# Mutating a minibinder against a Thermoplasma PRC-barrel protein

The target, a PRC-barrel domain-containing protein from Thermoplasma: MMDFYSRLIEKPVMSSSGEIIGHVKNFSIDEKWNIVTMIASPASKKYENLPTDDDGNFLIPMANVNVGKDAIVVMNIESIKRSVKQDQGIDPQWFHQ

The starting binder, a 90-residue minibinder: MPRLSFARLLRMVLGVLSAVLQAAARRARRAGRRPRRSKRRLIMSDIMRMVEVAERAGAGDPEEAYEAFMRDPELAEILDELAADVERGQ

Structure prediction before any mutation:
Amino acid sequence: MMDFYSRLIEKPVMSSSGEIIGHVKNFSIDEKWNIVTMIASPASKKYENLPTDDDGNFLIPMANVNVGKDAIVVMNIESIKRSVKQDQGIDPQWFHQ
Amino acid sequence: MPRLSFARLLRMVLGVLSAVLQAAARRARRAGRRPRRSKRRLIMSDIMRMVEVAERAGAGDPEEAYEAFMRDPELAEILDELAADVERGQ
């Protein structure tokens, strides 16, 4: 359901230590409608080593995302670099292989 | 005319994406190229816009939805870029 998108846009994104990382901007999905990557606008230069899109937004795998009541918490930040490389764009064979 | 459910609109969107990707892949192969992965990610805000545009136009099938998308400048650019990325193949 797209309710997930509406509820989470602009929510703060925090590290597990409670430091602000940024704010939810968008999500990417795969061909099966699984949400795979959270796209977050940056609020801190401390996390410059996170993968980014061309606009400088953080690319955070949903596997690292824990949705809390008032904020989104990112877990295992050090593991993020490998996971995001798998979300490299739309494969023309996704819908009919 | 009755409004389509969200699930039906979403299936139309997927139908359009499938047709665009497959047509671009066929063009690449006929030119002797291997179709490539598009640089563009499938982004929820773009999908929501496609659903909204298809609903507003009263589209009843993927062909009608595609025509509505191509009248929207932002969606037309997305679909053209997606096709161009795939067709470019090296």

The site took in the target's strand from Asn26 to Asp30, its N-terminal helix, the loop holding Trp33, and a C-terminal stretch from Asp87 onward. All structures and binding effects here came from modelling and should not be taken as experimental results.

Each design was built on the best one so far, which I call the reference. Mutations were always in the binder.

## The first helix and the long loop

The first design had glutamate in place of Ala7, alanine in place of Leu21, phenylalanine in place of Ser38 and glutamate in place of Gly60. The starting binder had no reliable placement on the target, so the old residues had no assignable contacts. The prediction was a poorer binder than the reference. It remained unplaced, leaving no contacts to explain why.

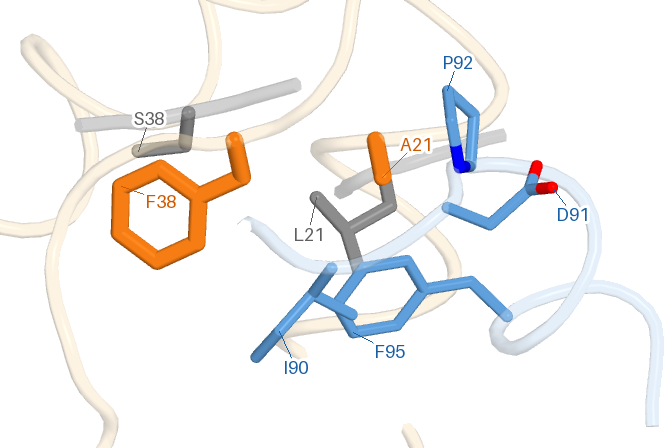
Alanine in place of Leu21 and phenylalanine in place of Ser38 near target Ile90, Pro92 and Phe95, with old side chains gray, new ones orange and target residues blue. In every panel, a dashed line is a polar contact in that particular model; the description keeps to bonds found in a majority of the models.

Next came lysine in place of Leu17, glutamine in place of Leu21, valine in place of Ser38 and threonine in place of Arg40, again with no known partners. The computed outcome was a loss of binding, still without a settled pose. Making two helix leucines polar may have removed useful hydrophobic surface, though neither was tested alone.

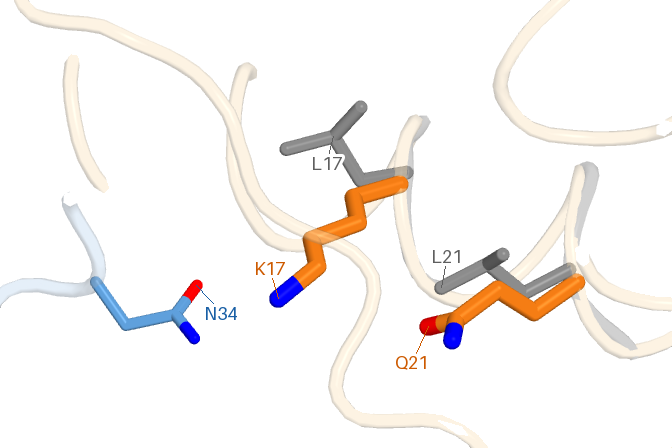
Glutamine in place of Leu21 and lysine in place of Leu17 with target Asn34, the old binder overlaid on the new pose.

Valine in place of Leu9 and proline in place of Lys39 changed two more residues of unknown role. This variant was expected to bind more weakly than the reference, and its position stayed uncertain. Valine favors helices less than leucine and proline restricts the backbone, so either could have contributed.

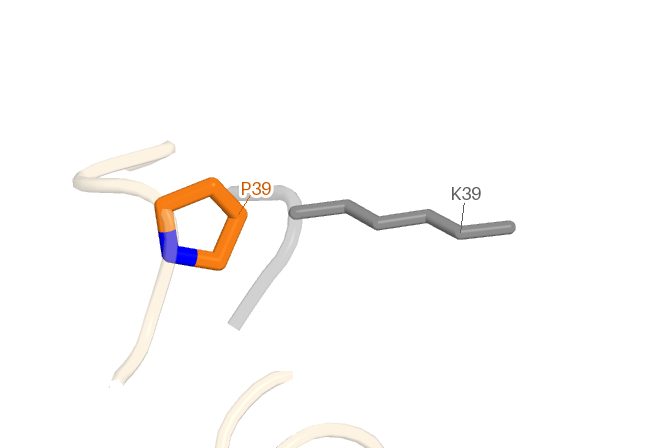
Proline in place of Lys39, the old binder overlaid on the new pose, with no target residue near enough to draw.

Another design combined valine in place of Phe6, glutamine in place of Arg40, lysine in place of Arg41 and glutamine in place of Met48, none with established contacts. Together they compromised the predicted affinity. No trustworthy complex emerged to show which mattered.

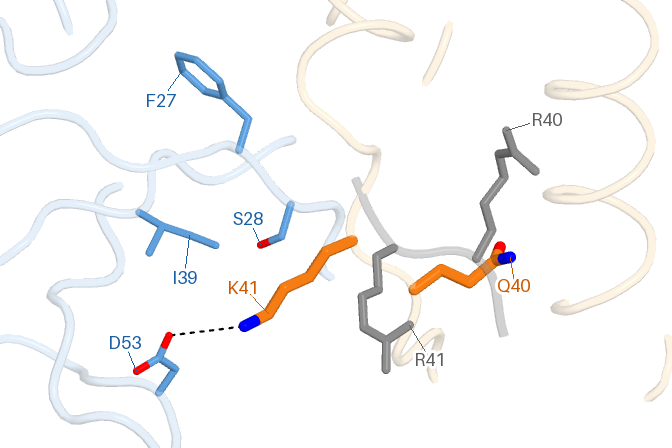
Lysine in place of Arg41 and glutamine in place of Arg40 with target Phe27, Ser28, Ile39 and Asp53, the old binder overlaid on the new pose.

## The fourth helix and the end of the loop

Serine in place of Asp85 removed a charge from the fourth helix, where no contact could yet be assigned. The model put it about on par with the reference. It did not settle the pose, and the starting sequence was retained.

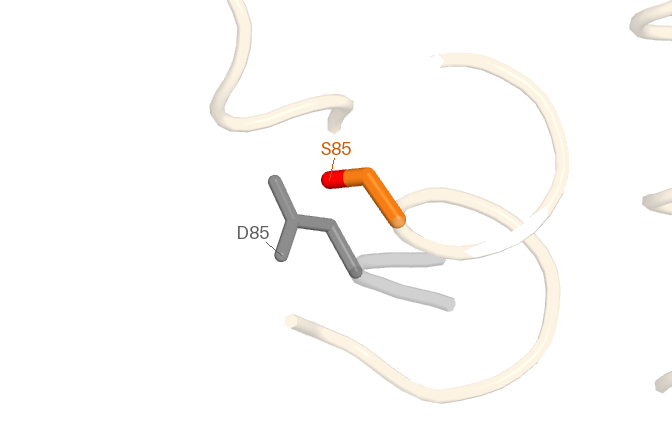
Serine in place of Asp85, with no target residue within drawing range.

Arginine in place of Lys39 was then paired with leucine in place of Ile43, two loop residues without defined partners. The predicted outcome was a gain in binding, and this became the reference.

A credible complex now appeared. Leu43 rested on the target's Asn26 and Ser28, while Arg39 made no lasting contact. Next door, binder Leu42 formed a backbone hydrogen bond with target Ile29, as in strand pairing. Leucine branches farther from the backbone than isoleucine and may have fitted this surface better, but the two mutations were not separated.

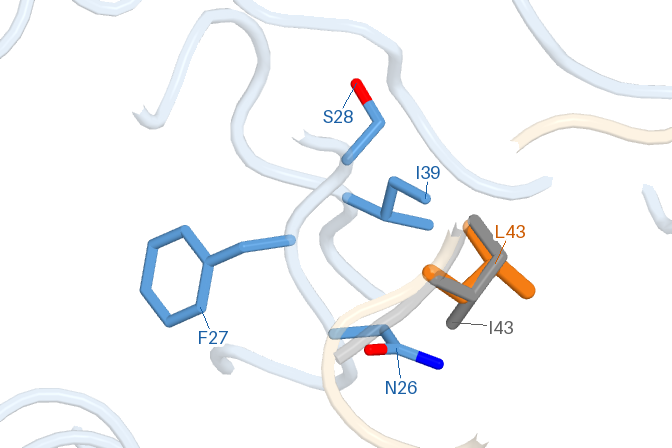
Leucine in place of Ile43 beside target Asn26, Phe27, Ser28 and Ile39.

Tryptophan in place of Leu43 enlarged the side chain lying on target Asn26 and Ser28. Binding was expected to be weaker than the reference's. The pose became unreliable again, and since this was the only mutation, the rigid indole was probably too bulky for the spot.

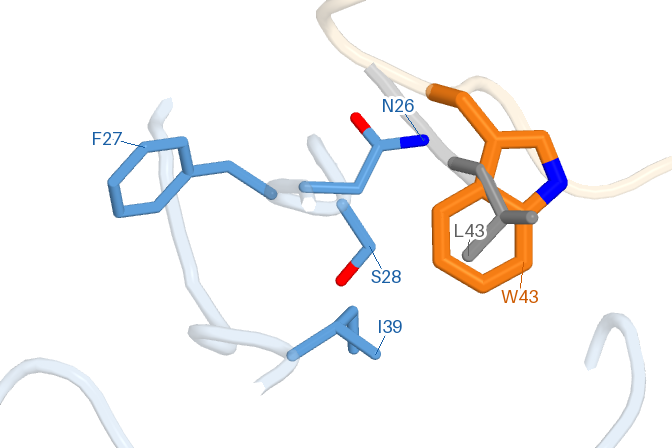
Tryptophan in place of Leu43 beside target Asn26, Phe27, Ser28 and Ile39.

The following design had methionine in place of Leu42 and glutamine in place of Leu43. Besides its backbone bond, Leu42 had packed against target Ile29 and Ile90, while Leu43 covered Asn26 and Ser28. Modelled affinity was severely compromised, and no dependable pose survived. Two more flexible side chains, one of them polar, plausibly anchored this segment less well than the leucines.

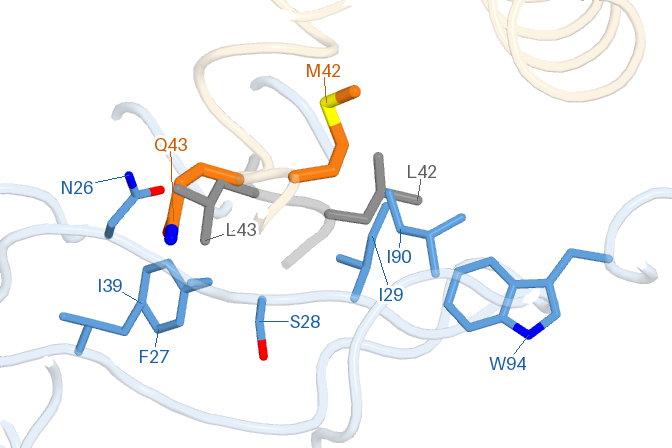
Methionine in place of Leu42 and glutamine in place of Leu43 near target Asn26, Ser28, Ile29 and Ile90, the variant overlaid on the earlier pose.

Lysine in place of Arg39 and isoleucine in place of Leu43 restored the original loop, alongside serine in place of Gly15 and glutamate in place of Arg88. Of the outgoing residues, only Leu43 had steadily touched the target, at Asn26 and Ser28. This was predicted to be a poorer binder. Like the start, it lacked a reliable placement, which fitted the idea that the loop mattered without clearing the other two mutations.

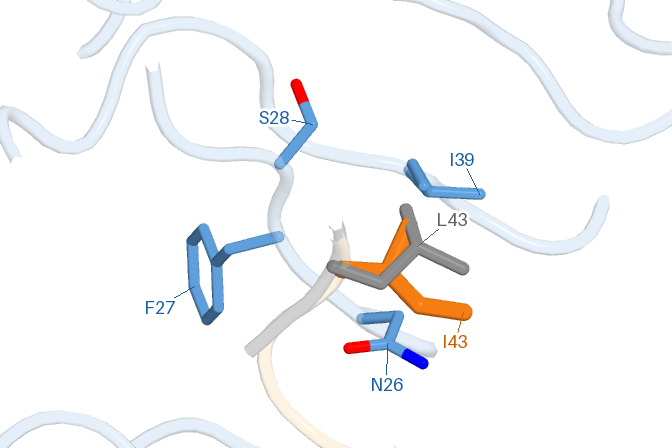
Isoleucine in place of Leu43 beside target Asn26, Phe27, Ser28 and Ile39.

Serine in place of Asp85 was then tried on the current reference, where the aspartate had no persistent target contact. The computed outcome was a gain in binding, and the mutation was carried forward.

Ser85 made no steady contact either. Elsewhere, binder Leu10 reached target Met1, and binder Ser38 took over from Arg37 in packing against target Ile90. The effect looked indirect, perhaps from removing a negative charge near the target's acidic C-terminal stretch. Its earlier neutral showing suggested that it helped only once the binder had a defined pose.

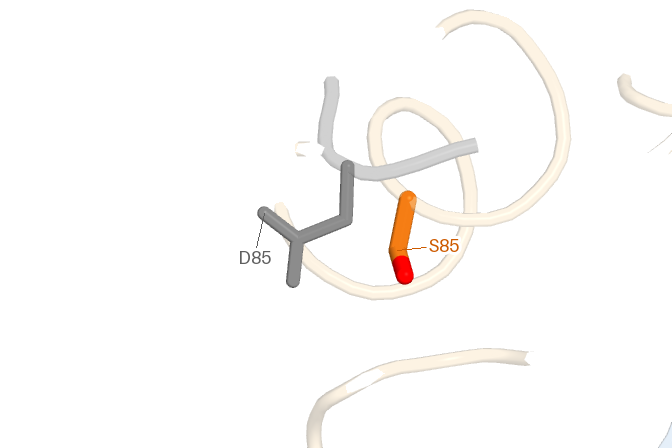
Serine in place of Asp85, with no target residue close enough to show.

## The helix face at the target's Trp33 and Phe95

One design carried isoleucine in place of Leu14, phenylalanine in place of Leu21, tryptophan in place of Gln22 and leucine in place of Arg36. On the target, Leu14 had touched Trp33, Leu21 both Ile90 and Phe95, and Gln22 Phe95, while Arg36 only grazed Pro92. The variant was expected to bind more weakly than the reference.

The three helix positions kept their partners, Phe21 added target Asp91, and Leu36 brushed target Ile90. Binder Ile47 also reached target Trp33. However, binder Arg37 lost its hydrogen bond to the backbone of target Gly89, and binder Ser38 left Ile90. The bigger rings may have nudged the loop out of position.

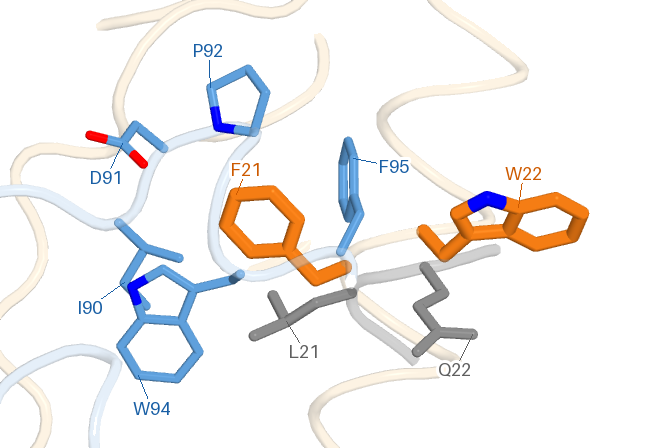
Phenylalanine in place of Leu21 and tryptophan in place of Gln22 near target Ile90, Asp91, Pro92 and Phe95.

Tyrosine in place of Leu21 came with phenylalanine in place of Arg36, replacing the residue on target Ile90 and Phe95 and the one skimming Pro92. The pair compromised the predicted affinity.

Tyr21 kept both partners and added Pro92, while Phe36 found no stable contact. Binder Leu42 and Ile47 gained target Trp94 and Trp33 respectively, yet the bond from Arg37 to target Gly89 disappeared again. Extra packing apparently did not make up for it. Both designs with an aromatic at 21 also lacked Arg36, so the cause remained ambiguous.

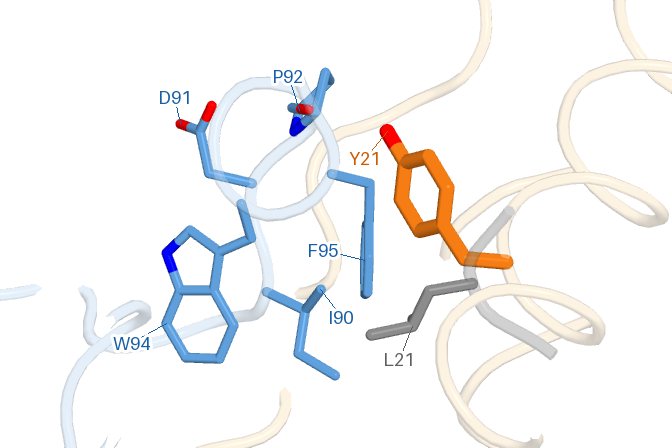
Tyrosine in place of Leu21 near target Ile90, Pro92, Trp94 and Phe95.

## The target's central strand and N-terminal helix

The next design had arginine in place of Gln22, leucine in place of Met44, arginine in place of Met70 and arginine in place of Ala83. Gln22 had lain against target Phe95. Met44 had packed against target Met1, Tyr5, Phe27 and Ile29, with a backbone hydrogen bond to Phe27, and the other two had no regular partners. The model made this a far better binder, and it became the reference.

Arg22 stayed on Phe95. Leu44 kept the backbone bond and most of the packing, trading Ile29 for Ile35, while Arg70 and Arg83 made no steady contacts. Binder Arg39 gained a salt bridge to target Asp54, Arg40 a backbone bond to target Ile90, and Phe6 a contact with target Met1, although Leu21 left Ile90. A less flexible leucine and more positive charge against an acidic target were both plausible contributors, but neither was isolated.

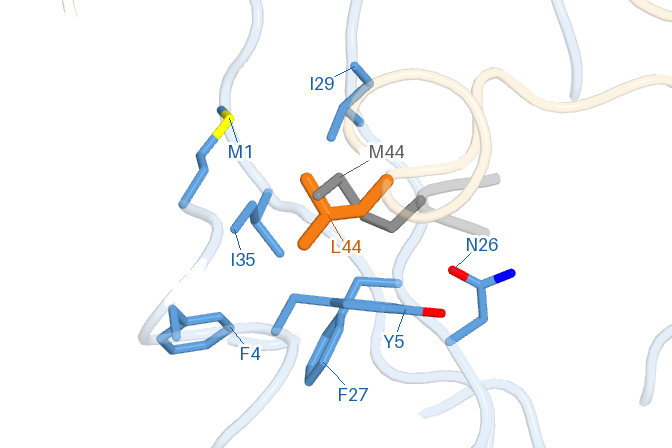
Leucine in place of Met44 among target Met1, Tyr5, Phe27, Ile29 and Ile35.

Then came proline in place of the binder's Met1, phenylalanine in place of Ser38, lysine in place of Arg41 and tyrosine in place of Leu43. The methionine had no steady partner, and Ser38 had been backbone-bonded to target Ile90. Arg41 had packed on target Ser28 and Leu59 and formed a salt bridge with Asp87, while Leu43 sat on Asn26 and Ser28. The predicted outcome was a large loss of binding.

The binder shifted. Phe38 moved to target Glu31, Lys41 held nothing steadily, and Tyr43 added target Ile39 to its contacts. The first helix gained contacts with target Trp33 but came away from Met1 and Phe95. Lysine probably could not reproduce the packing and pairing of arginine's flat guanidinium group, and the new rings may have forced the shift.

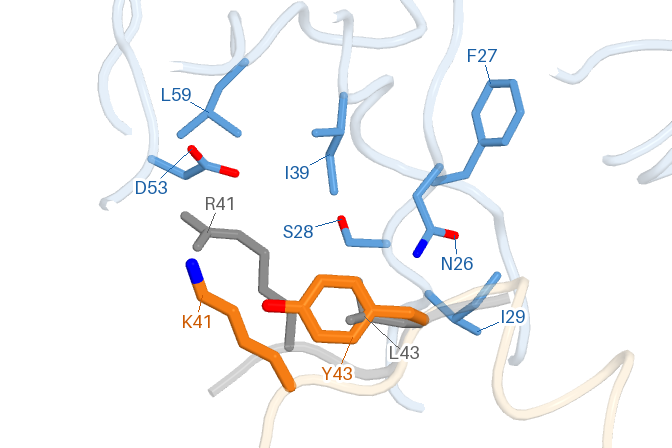
Tyrosine in place of Leu43 and lysine in place of Arg41 near target Asn26, Ser28, Ile39 and Leu59.

## The two ends of the target chain

Asparagine in place of Pro35, lysine in place of Arg39, asparagine in place of Arg40 and phenylalanine in place of Ser85 were tested together. On the target, Pro35 had touched Pro92, Arg39 had paired with Asp54, and Arg40 had both packed against and backbone-bonded to Ile90. Ser85 now lightly brushed Ile90 and Pro92. This variant was expected to bind much more weakly than the reference.

Asn35 stayed on Pro92, but Lys39 hardly reached Asp54, and Asn40 kept only the backbone bond. Phe85 packed against Ile90 and Pro92, apparently displacing binder Val86 from target Pro92 and Phe95. The lost arginine contacts and the crowding could each have contributed.

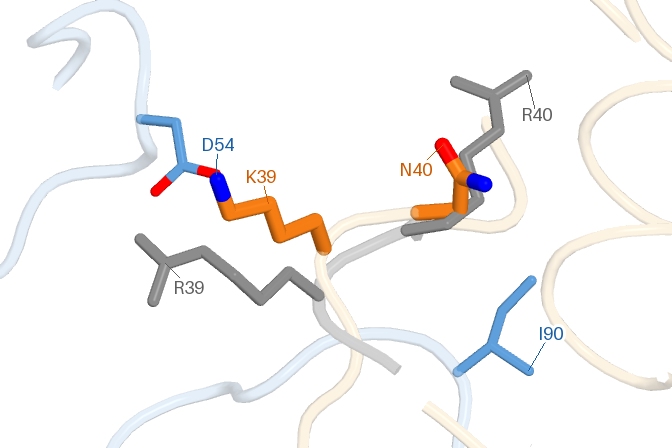
Asparagine in place of Arg40 and lysine in place of Arg39 with target Asp54 and Ile90.

Valine in place of Phe6, on its own, shrank a side chain that had covered target Met1 and Met2. The modelled affinity was compromised.

Val6 reached only Met2. Binder Val51 gained Met2 and Leu42 gained target Trp33, but binder Met48 lost target Met1, Ala25 lost target Phe95, and Arg39 lost its salt bridge. The ring probably bridged the methionines in a way valine could not, helping to seat the whole binder.

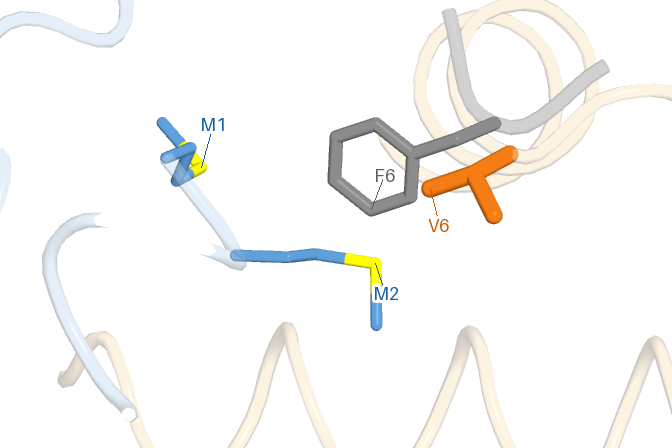
Valine in place of Phe6 beside target Met1 and Met2.

## What this target wants

The best design overall carried Arg22, Arg39, Leu43, Leu44, Arg70, Arg83 and Ser85. It was predicted to bind far better than the start, with a confidently modelled interface.

Its sequence: MPRLSFARLLRMVLGVLSAVLRAAARRARRAGRRPRRSRRRLLLSDIMRMVEVAERAGAGDPEEAYEAFRRDPELAEILDELRASVERGQ

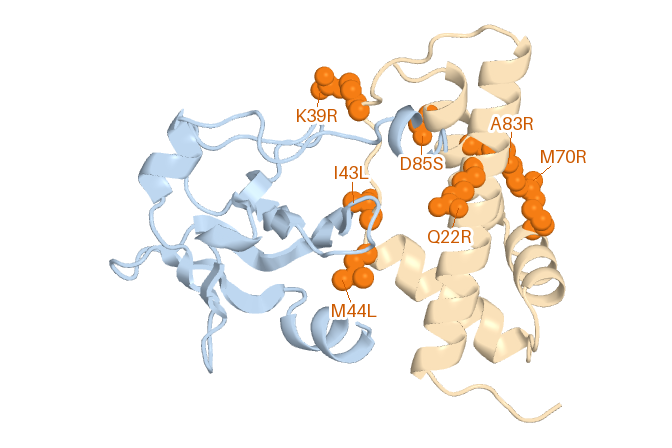
The whole final complex, target pale blue and binder pale orange, with side chains that differ from the start as orange spheres.

The predictions favored a binder loop held by backbone hydrogen bonds, from positions 42 and 44 to the target's Ile29 and Phe27, and from 38 and 40 to its Ile90. Leucines suited 42 to 44, with the evidence clearest at 43. Arginines at 37, 39 and 41 met the target's Asp91, Asp54 and Asp87 respectively, and Arg40 packed on Ile90.

Around that loop, the favored design covered the target's hydrophobic patches. Binder Phe6, Leu10, Leu44 and Met48 lay on its N-terminal helix, Leu14 and Leu17 on Trp33, and Leu21, Arg22, Ala25 and Val86 on Phe95. A small neutral serine suited position 85.

Single mutations argued against tryptophan at 43, valine at 6 and, once the binder was seated, aspartate at 85. Combined mutations argued more tentatively against aromatics at 21, 38 and 85, and against lysine at 39 or 41. Added packing was not favored when it came at the expense of the loop's hydrogen bonds and salt bridges.